# Reshaping a minibinder against the N-acetyltransferase YafP

A tryptophan on a helix is the most distinctive residue of this site on YafP, an N-acetyltransferase from Planctomycetota. The site also offers other hydrophobic side chains, an exposed strand edge and several charged residues.

Target sequence: MNSALQIRKFVSADGDSCHQLFYDTVRRVNCRDYSTVQVDAWAGAVLDAETWVRRFDGNSAYVVERDGAIVGFTDMTPDGYLDRLFVSADHQRQGIATMLLRAIKSAAKNDSLTRIHTQASITAKPFFLSRGFKIVAEQTVECLGVELTNFVMELTLRD

Starting minibinder, 65 residues: MPELRPLTEDDWRRAAESAARRGWTIYEVELVPPHPGSDKEYLHVRAPSGRTVLVSLNPDVPMVF

The predicted pose of the binder on its target:
């Protein structure tokens, strides 16, 4: 049964569902490119759900729903930092990330931003490259004593 | 961007521990946020070789899927 995917603005009641989706996706999808220790550090680093949800405050934020369940979410700061973008492990490769990014680009243009920038996982890098983002830098991040690689990437919004 | 606070003794200790794990001496340590208005703080630790690491001071990793 194929239910339609619907995108809408994030509301604070969505916060716990988004946090759980993030936790599950890092463990089930990002394990493709990160070790168990790295995944545990990444997912475990944001176990404080209340603080994690408050990061949405003031951001442009969207969720994708299917059958009343949140299957993806994203947020961007007012100055164009794409802070989070995650898609349910059970709904991969269904265009959800593209829907979320399209909403983010529209919000950025409405705010007269000229670029969007983000820090992409190894897993996410091919998606962002295919959407016109360029790699600015590869960086090593240490969290809870564990090293993870990410990529500073940016997209110019014009023409 | 908000003004960054001065490095504390605990910040220097954490940078030194990270460098020691890598066999580095420290050339420079700088406090950086990932974006304006962020409550996340990172120590950007640089070795004399030019190698760097961002040490998270909050239990968070700045990464999209």
């Amino acid at each position: 049964m194929n239910s339609a995917l619907q995108i809408r603005k994030f509301v604070s009641a969505d916060g716990d569902s988004c946090h759980q989706l993030f936790y599950d996706t890092v463990r089930r999808v990002n394990c493709r490119d990160y070790s168990t220790v790295q995944v545990d550090a990444w997912a475990g680093a944001v176990l404080d759900a209340e603080t994690w949800v408050r990061r949405f405050d003031g951001n442009s934020a969207y969720v994708v729903e299917r059958d009343g369940a949140i299957v993806g979410f994203t947020d961007m700061t007012p100055d164009g930092y794409l802070d989070r973008l995650f898609v349910s492990a059970d709904h991969q490769r269904q265009g959800i990330a593209t829907m979320l990014l399209r909403a983010i680009k529209s919000a950025a243009k409405n705010d007269s931003l000229t670029r969007i920038h983000t820090q992409a996982s190894i897993t996410a890098k091919p998606f962002f490259l295919s959407r016109g983002f360029k790699i600015v830098a590869e960086q090593t991040v240490e969290c809870l004593g564990v090293e993870l690689t990410n990529f500073v990437m940016e997209l110019t919004l014009r023409d | 961007m908000p003004e960054l606070r001065p490095l504390t003794e605990d910040d220097w200790r954490r940078a030194a521990e990270s460098a020691a794990r890598r066999g580095w001496t420290i050339y420079e340590v700088e406090l950086v946020p990932p974006h304006p208005g962020s409550d996340k703080e990172y120590l950007h630790v640089r070795a004399p070789s030019g190698r760097t690491v961002l040490v998270s001071l909050n239990p968070d990793v700045p990464m999209v899927f």

All structures and outcomes here were computed, and none was confirmed by experiment.

In the starting model, the binder's third strand paired with target Thr140 and Glu142, while its first helix met target Glu142 and Glu147. The binder's tail, Pro59 to Phe65, ran past that tryptophan, Trp42, toward target Leu85, Phe86 and Phe127. Each mutant was made from the running best and compared with it.

## 1. D39E

Binder Asp39, in a loop, only grazed target Thr51. Lengthening it to glutamate was predicted to be neutral, and the starting design remained the running best. Glu39 found no lasting partner, so the substitution probably just exchanged one little-used carboxylate for another.

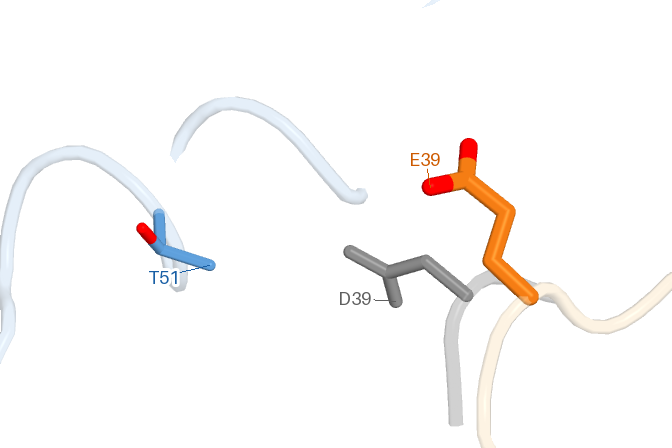
D39E near target Thr51, with the old side chain gray, the new one orange and target residues blue. These views use one predicted model apiece and draw its polar contacts as dashes; the text counts only contacts that most of the models share.

## 2. P62S

In the binder's tail, Pro62 rested against target Gln119 and Val141, and its backbone hydrogen-bonded to Asn150. The mutant outperformed in silico and became the running best. Ser62 hydrogen-bonded to target Tyr81 and Asp83, while binder Tyr42, Val61 and Val64 gained packing contacts. A hydroxyl suits those polar partners, and removing the proline ring may also have let the tail settle.

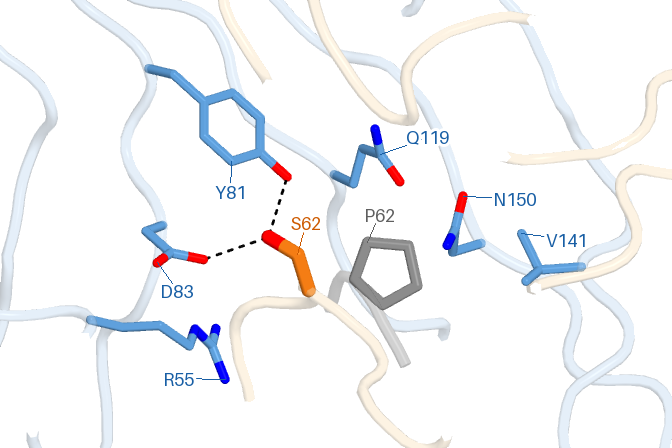
P62S with target Tyr81, Asp83, Gln119, Val141 and Asn150.

## 3. V64Y

Binder Val64 sat among target Leu82, Arg84, Leu85, Ala120 and Phe128, its backbone bonded to Gln119 and Ser121. Predicted affinity fell with tyrosine, which was not kept. The ring lay instead against target Tyr81, Asp83, Arg84 and Gln119, and the backbone bonds disappeared, suggesting that it was too large for valine's pocket.

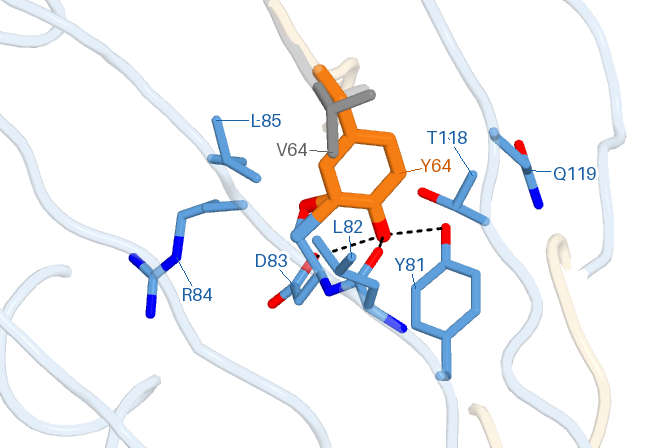
V64Y among target Tyr81, Leu82, Asp83, Arg84, Leu85 and Gln119.

## 4. D60E+M63F

In the tail, Asp60 touched target Leu47 and formed a salt bridge with Arg55, while binder Met63 contacted target Trp42, Ala120, Ser121 and Asn150. The pair was predicted to be deleterious and was dropped. Glu60 kept the same partners and Phe63 still reached target Trp42, but binder Ser62 lost its bond to target Tyr81. Added bulk may have shifted the tail, though neither substitution was isolated.

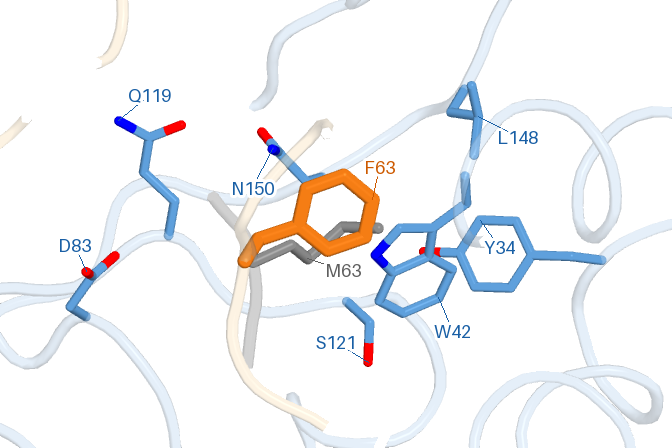
M63F with target Trp42, Gln119, Ser121, Leu148 and Asn150.

## 5. S18A+V61L

Ser18, on the binder's first helix, hydrogen-bonded to target Glu142, and tail residue Val61 leaned on target Cys143 and Leu148. By the model, this mutant was less likely to bind, so the running best stood. Ala18 could not make the hydrogen bond, while Leu61 kept valine's partners and added target Trp42. Either the missing hydroxyl or the larger side chain could have been responsible.

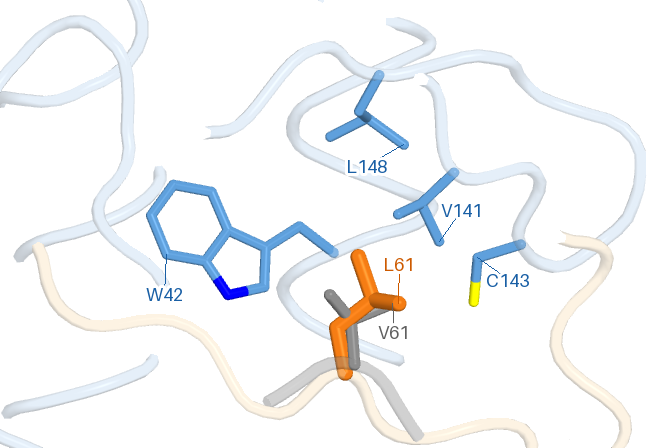
V61L beside target Trp42, Val141, Cys143 and Leu148.

## 6. M63Q

This substitution changed binder Met63 alone, where it met target Trp42, Ala120, Ser121 and Asn150. Predicted affinity fell sharply, and methionine stayed. Gln63 only brushed target Phe22, Asp83 and Arg84, and binder Ser56, Val61 and Val64 also lost contacts. Glutamine is about as long as methionine, so its polar amide was the likely problem.

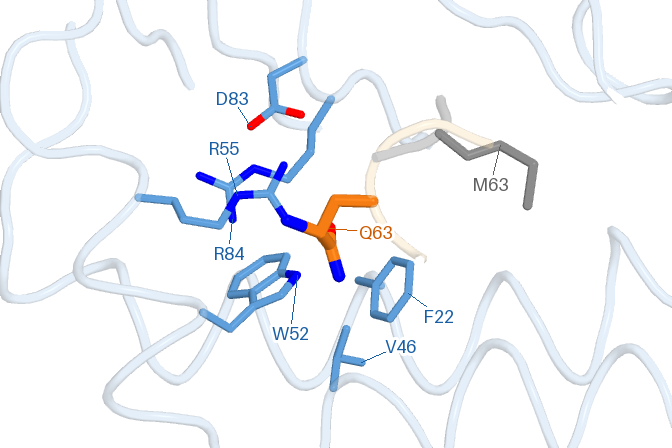
M63Q, with the old binder laid onto the new pose, near target Phe22, Asp83 and Arg84.

## 7. Y42R

Tyr42, on the binder's second strand, lay against target Val141. Arginine was predicted to be very harmful and was discarded. It made no stable target contact, and binder Pro34 and Leu54 lost their contacts with target Gln119 and Gln139, respectively. A flexible, charged chain probably replaced the ring poorly beside a hydrophobic valine.

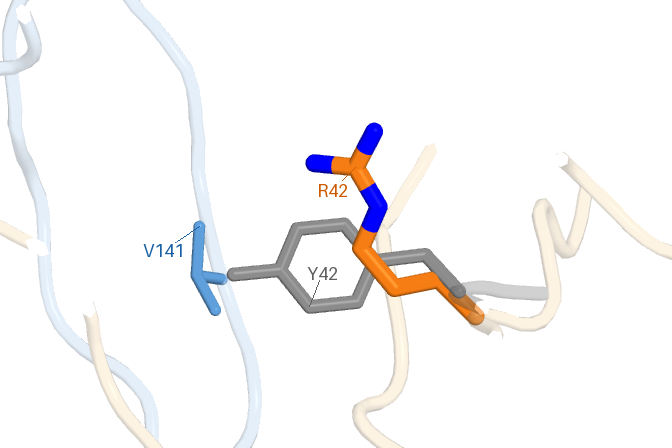
Y42R next to target Val141.

## 8. F65R

The binder's terminal Phe65 nestled against target Leu85, Phe86, Ala124 and Phe127, secured by backbone hydrogen bonds. The arginine mutant underperformed in silico and was set aside. Arg65 retained only the contact with target Phe86. This hydrophobic pocket likely offered little to compensate for burying a charge.

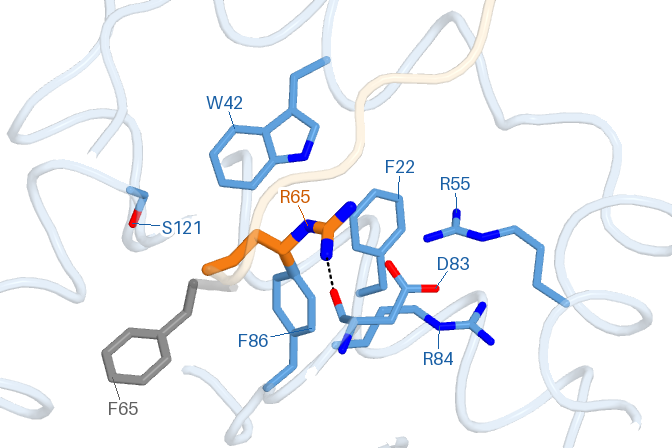
F65R with target Arg84, Phe86 and Ser121 among the surrounding residues.

## 9. M63K

Lysine replaced binder Met63 in its niche by target Trp42, Ala120, Ser121 and Asn150. The model rated this mutant far less likely to bind, and it was not carried forward. Lys63 left those partners and ended up near the like charge of target Arg55. A long, flexible chain was apparently insufficient once its tip was charged.

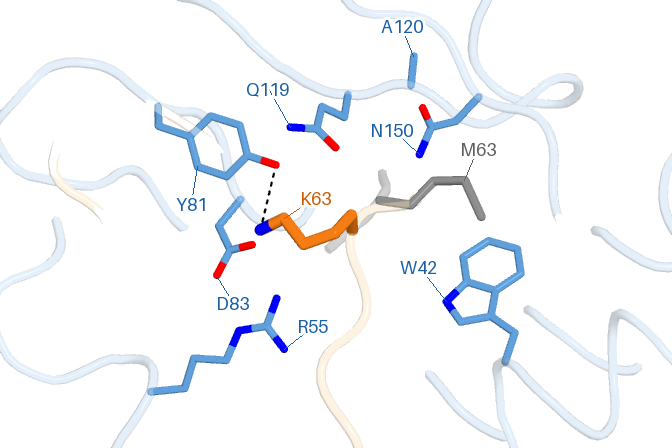
M63K with target Trp42, Arg55, Ala120 and Asn150.

## 10. R22Y+D60K

Binder Arg22, on the first helix, formed salt bridges with target Glu142 and Glu147, and binder Asp60 paired with target Arg55. Together the substitutions were predicted to be strongly deleterious, and both were dropped. The binder could not be placed reliably, leaving its new contacts unknown. Lost charge pairing is a plausible cause, but the effect cannot be divided between the positions.

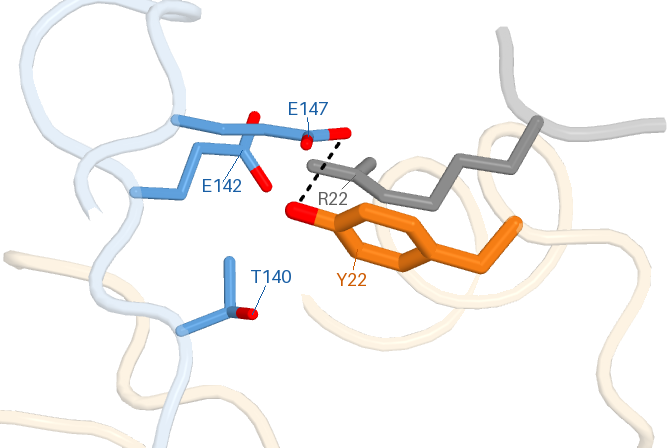
R22Y with target Thr140, Glu142 and Glu147.

## 11. K40R

In the running best, loop residue Lys40 had no persistent target contact. Arginine was predicted to be beneficial and was carried forward alongside Ser62. Arg40 formed a salt bridge with target Asp83 and lay against Arg55, which also gained a salt bridge from binder Asp39. The broad guanidinium group may have organized this network, with the carboxylates offsetting repulsion between the arginines.

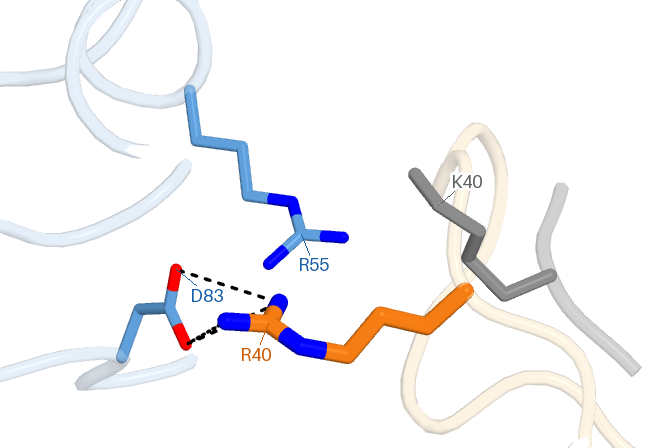
K40R beside target Arg55 and Asp83.

## 12. P59G

Pro59, at the start of the binder's tail, rested on target Val46 and Leu47. Predicted affinity fell with glycine, so the running best was unchanged. Gly59 merely skimmed target Cys143, and binder Asp60 lost its salt bridge to target Arg55, although binder Met63 gained contacts. Losing proline's packing and rigidity may have loosened this stretch.

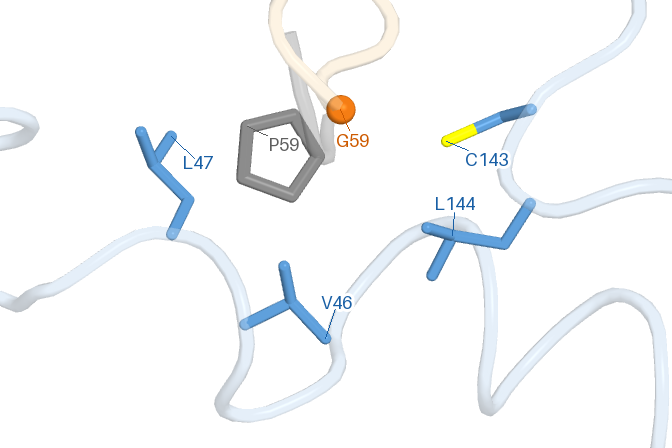
P59G with target Val46, Leu47, Cys143 and Leu144.

## 13. R40L+M63I

Binder Arg40 engaged target Asp83 and Arg55, and binder Met63 occupied the niche by target Trp42. This mutant underperformed by a wide margin in silico and was discarded. No trustworthy arrangement of the complex emerged. Leucine cannot form a salt bridge, and branched isoleucine may fit methionine's space poorly, but their separate effects remained unknown.

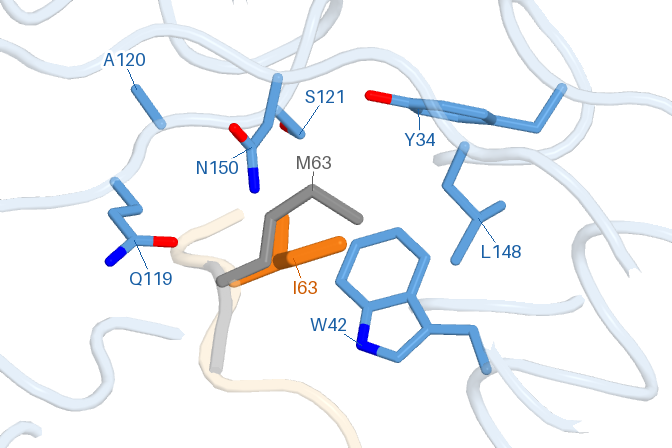
M63I with target Trp42, Ala120, Ser121 and Asn150.

## 14. R40Y

Here binder Arg40, the partner of target Asp83 and Arg55, was replaced alone. Tyrosine was predicted to be harmful, and arginine stayed. Tyr40 still lay against target Arg55, but the salt bridge to Asp83 vanished, as did that between binder Asp39 and target Arg55. Packing alone apparently could not sustain the network.

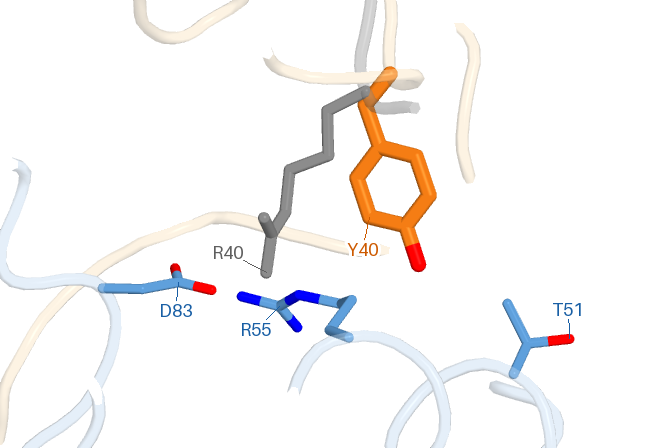
R40Y near target Thr51, Arg55 and Asp83.

## 15. Y42L

In the running best, strand residue Tyr42 made only glancing contact with target Gln119. Leucine left the binder much less likely to bind, by the model, and was not adopted. Leu42 had no regular target partner, and binder Val61 lost contact with target Val141. These small changes do not explain so large an effect, though the ring may support the binder's own structure.

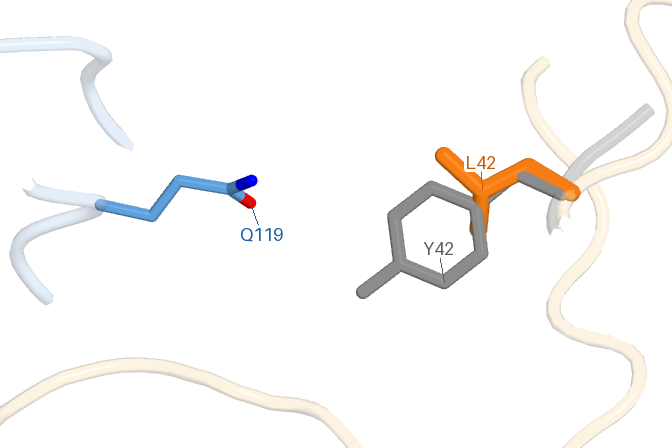
Y42L near target Gln119.

## 16. M63S

Serine shortened binder Met63, which had reached target Trp42, Ala120, Ser121 and Asn150. A steep fall in predicted affinity followed, and methionine was retained. Ser63 touched target Trp42 and hydrogen-bonded to the backbone of Gln119, but lost the other partners. The new bond probably could not make up for the missing hydrophobic volume.

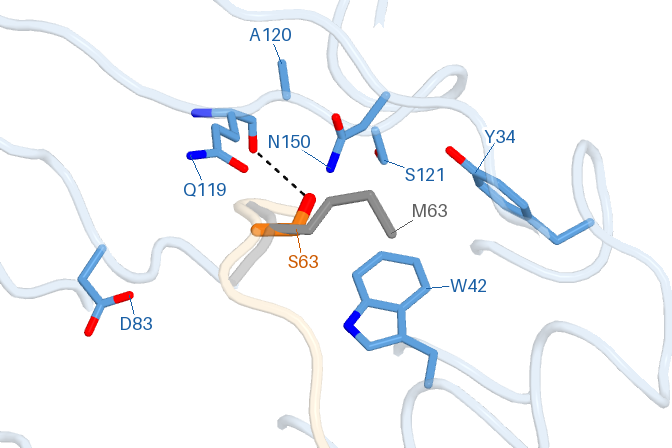
M63S with target Trp42, Gln119, Ala120, Ser121 and Asn150.

## 17. P33R+P59G

Binder Pro33, in a loop, had no consistent target contact, while binder Pro59 lay on target Val46 and Leu47. The combination was predicted to be helpful and became the running best. Arg33 also lacked a steady partner, and Gly59 only brushed target Ala41, Cys143 and Leu144. Because P59G alone had underperformed on the same background, P33R appears to have made the difference, at least alongside glycine. The contacts do not show why.

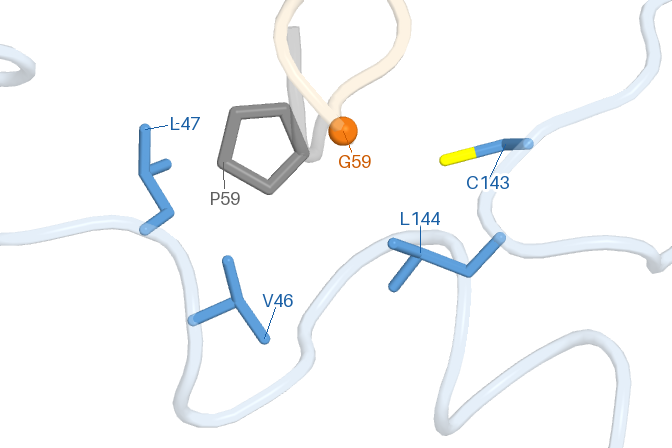
P59G beside target Val46, Leu47, Cys143 and Leu144.

## 18. S18A+F65M

Binder Ser18 hydrogen-bonded to target Glu142, and binder Phe65 filled the pocket of target Leu85, Phe86, Ala124 and Phe127. The pair was predicted to be harmless but did not displace the running best. Ala18 lost the hydrogen bond. Met65 kept the backbone bonds to target Leu85 and Ala124 and touched Thr25, Val29, Phe86 and Val87. Another hydrophobic residue may therefore serve here, although the two substitutions could have offset each other.

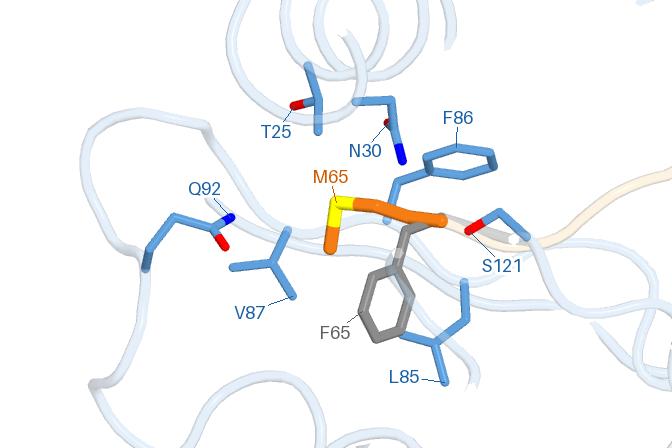
F65M with target Thr25, Leu85, Phe86 and Val87.

## The resulting design

The overall best was mutant 17, carrying P33R+K40R+P59G+P62S. It far outperformed the starting design in silico, and its interface was predicted with confidence.

Final sequence: MPELRPLTEDDWRRAAESAARRGWTIYEVELVRPHPGSDREYLHVRAPSGRTVLVSLNGDVSMVF

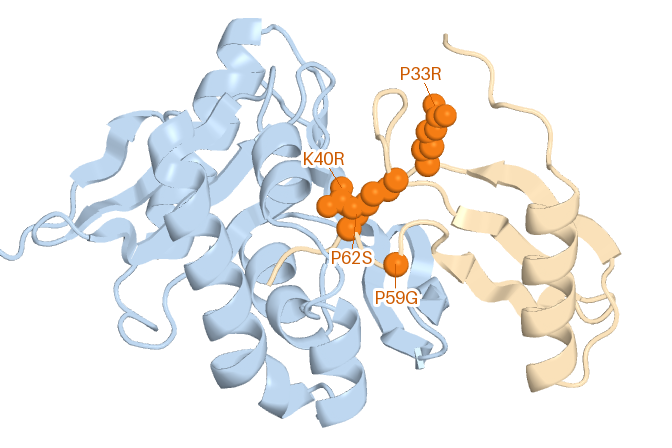
The whole final complex, with the target pale blue, the binder pale orange and side chains that differ from the start as orange spheres.

## What this target wants from a binder

The predictions favored a tail ending in hydrophobic residues. Binder position 63 did best with methionine against target Trp42, and position 64 with a compact valine whose backbone bonded to target Gln119 and Ser121. Position 65 suited phenylalanine, or possibly methionine, beside target Phe86.

Among polar contacts, the models preferred binder Ser62 facing target Tyr81 and Asp83, and binder Arg40 paired with that same aspartate. Binder Asp39 and Asp60 supplied negative charge to target Arg55. The best design also kept the strand pairing of binder Leu54 and Ser56 along target Thr140 to Glu142, with binder Arg21 and Arg22 facing the acidic patch of target Glu142 and Glu147. Binder Tyr42 was strongly favored despite its modest contact, while Arg33 and Gly59 were supported only as a pair.

The predictions argued against polar or charged side chains at binder position 63, a bulky tyrosine at 64, arginine at 65, and trading the ring at 42 for leucine or arginine. They also disfavored giving up the salt bridge at 40 or changing the charges at 22 and 60 together.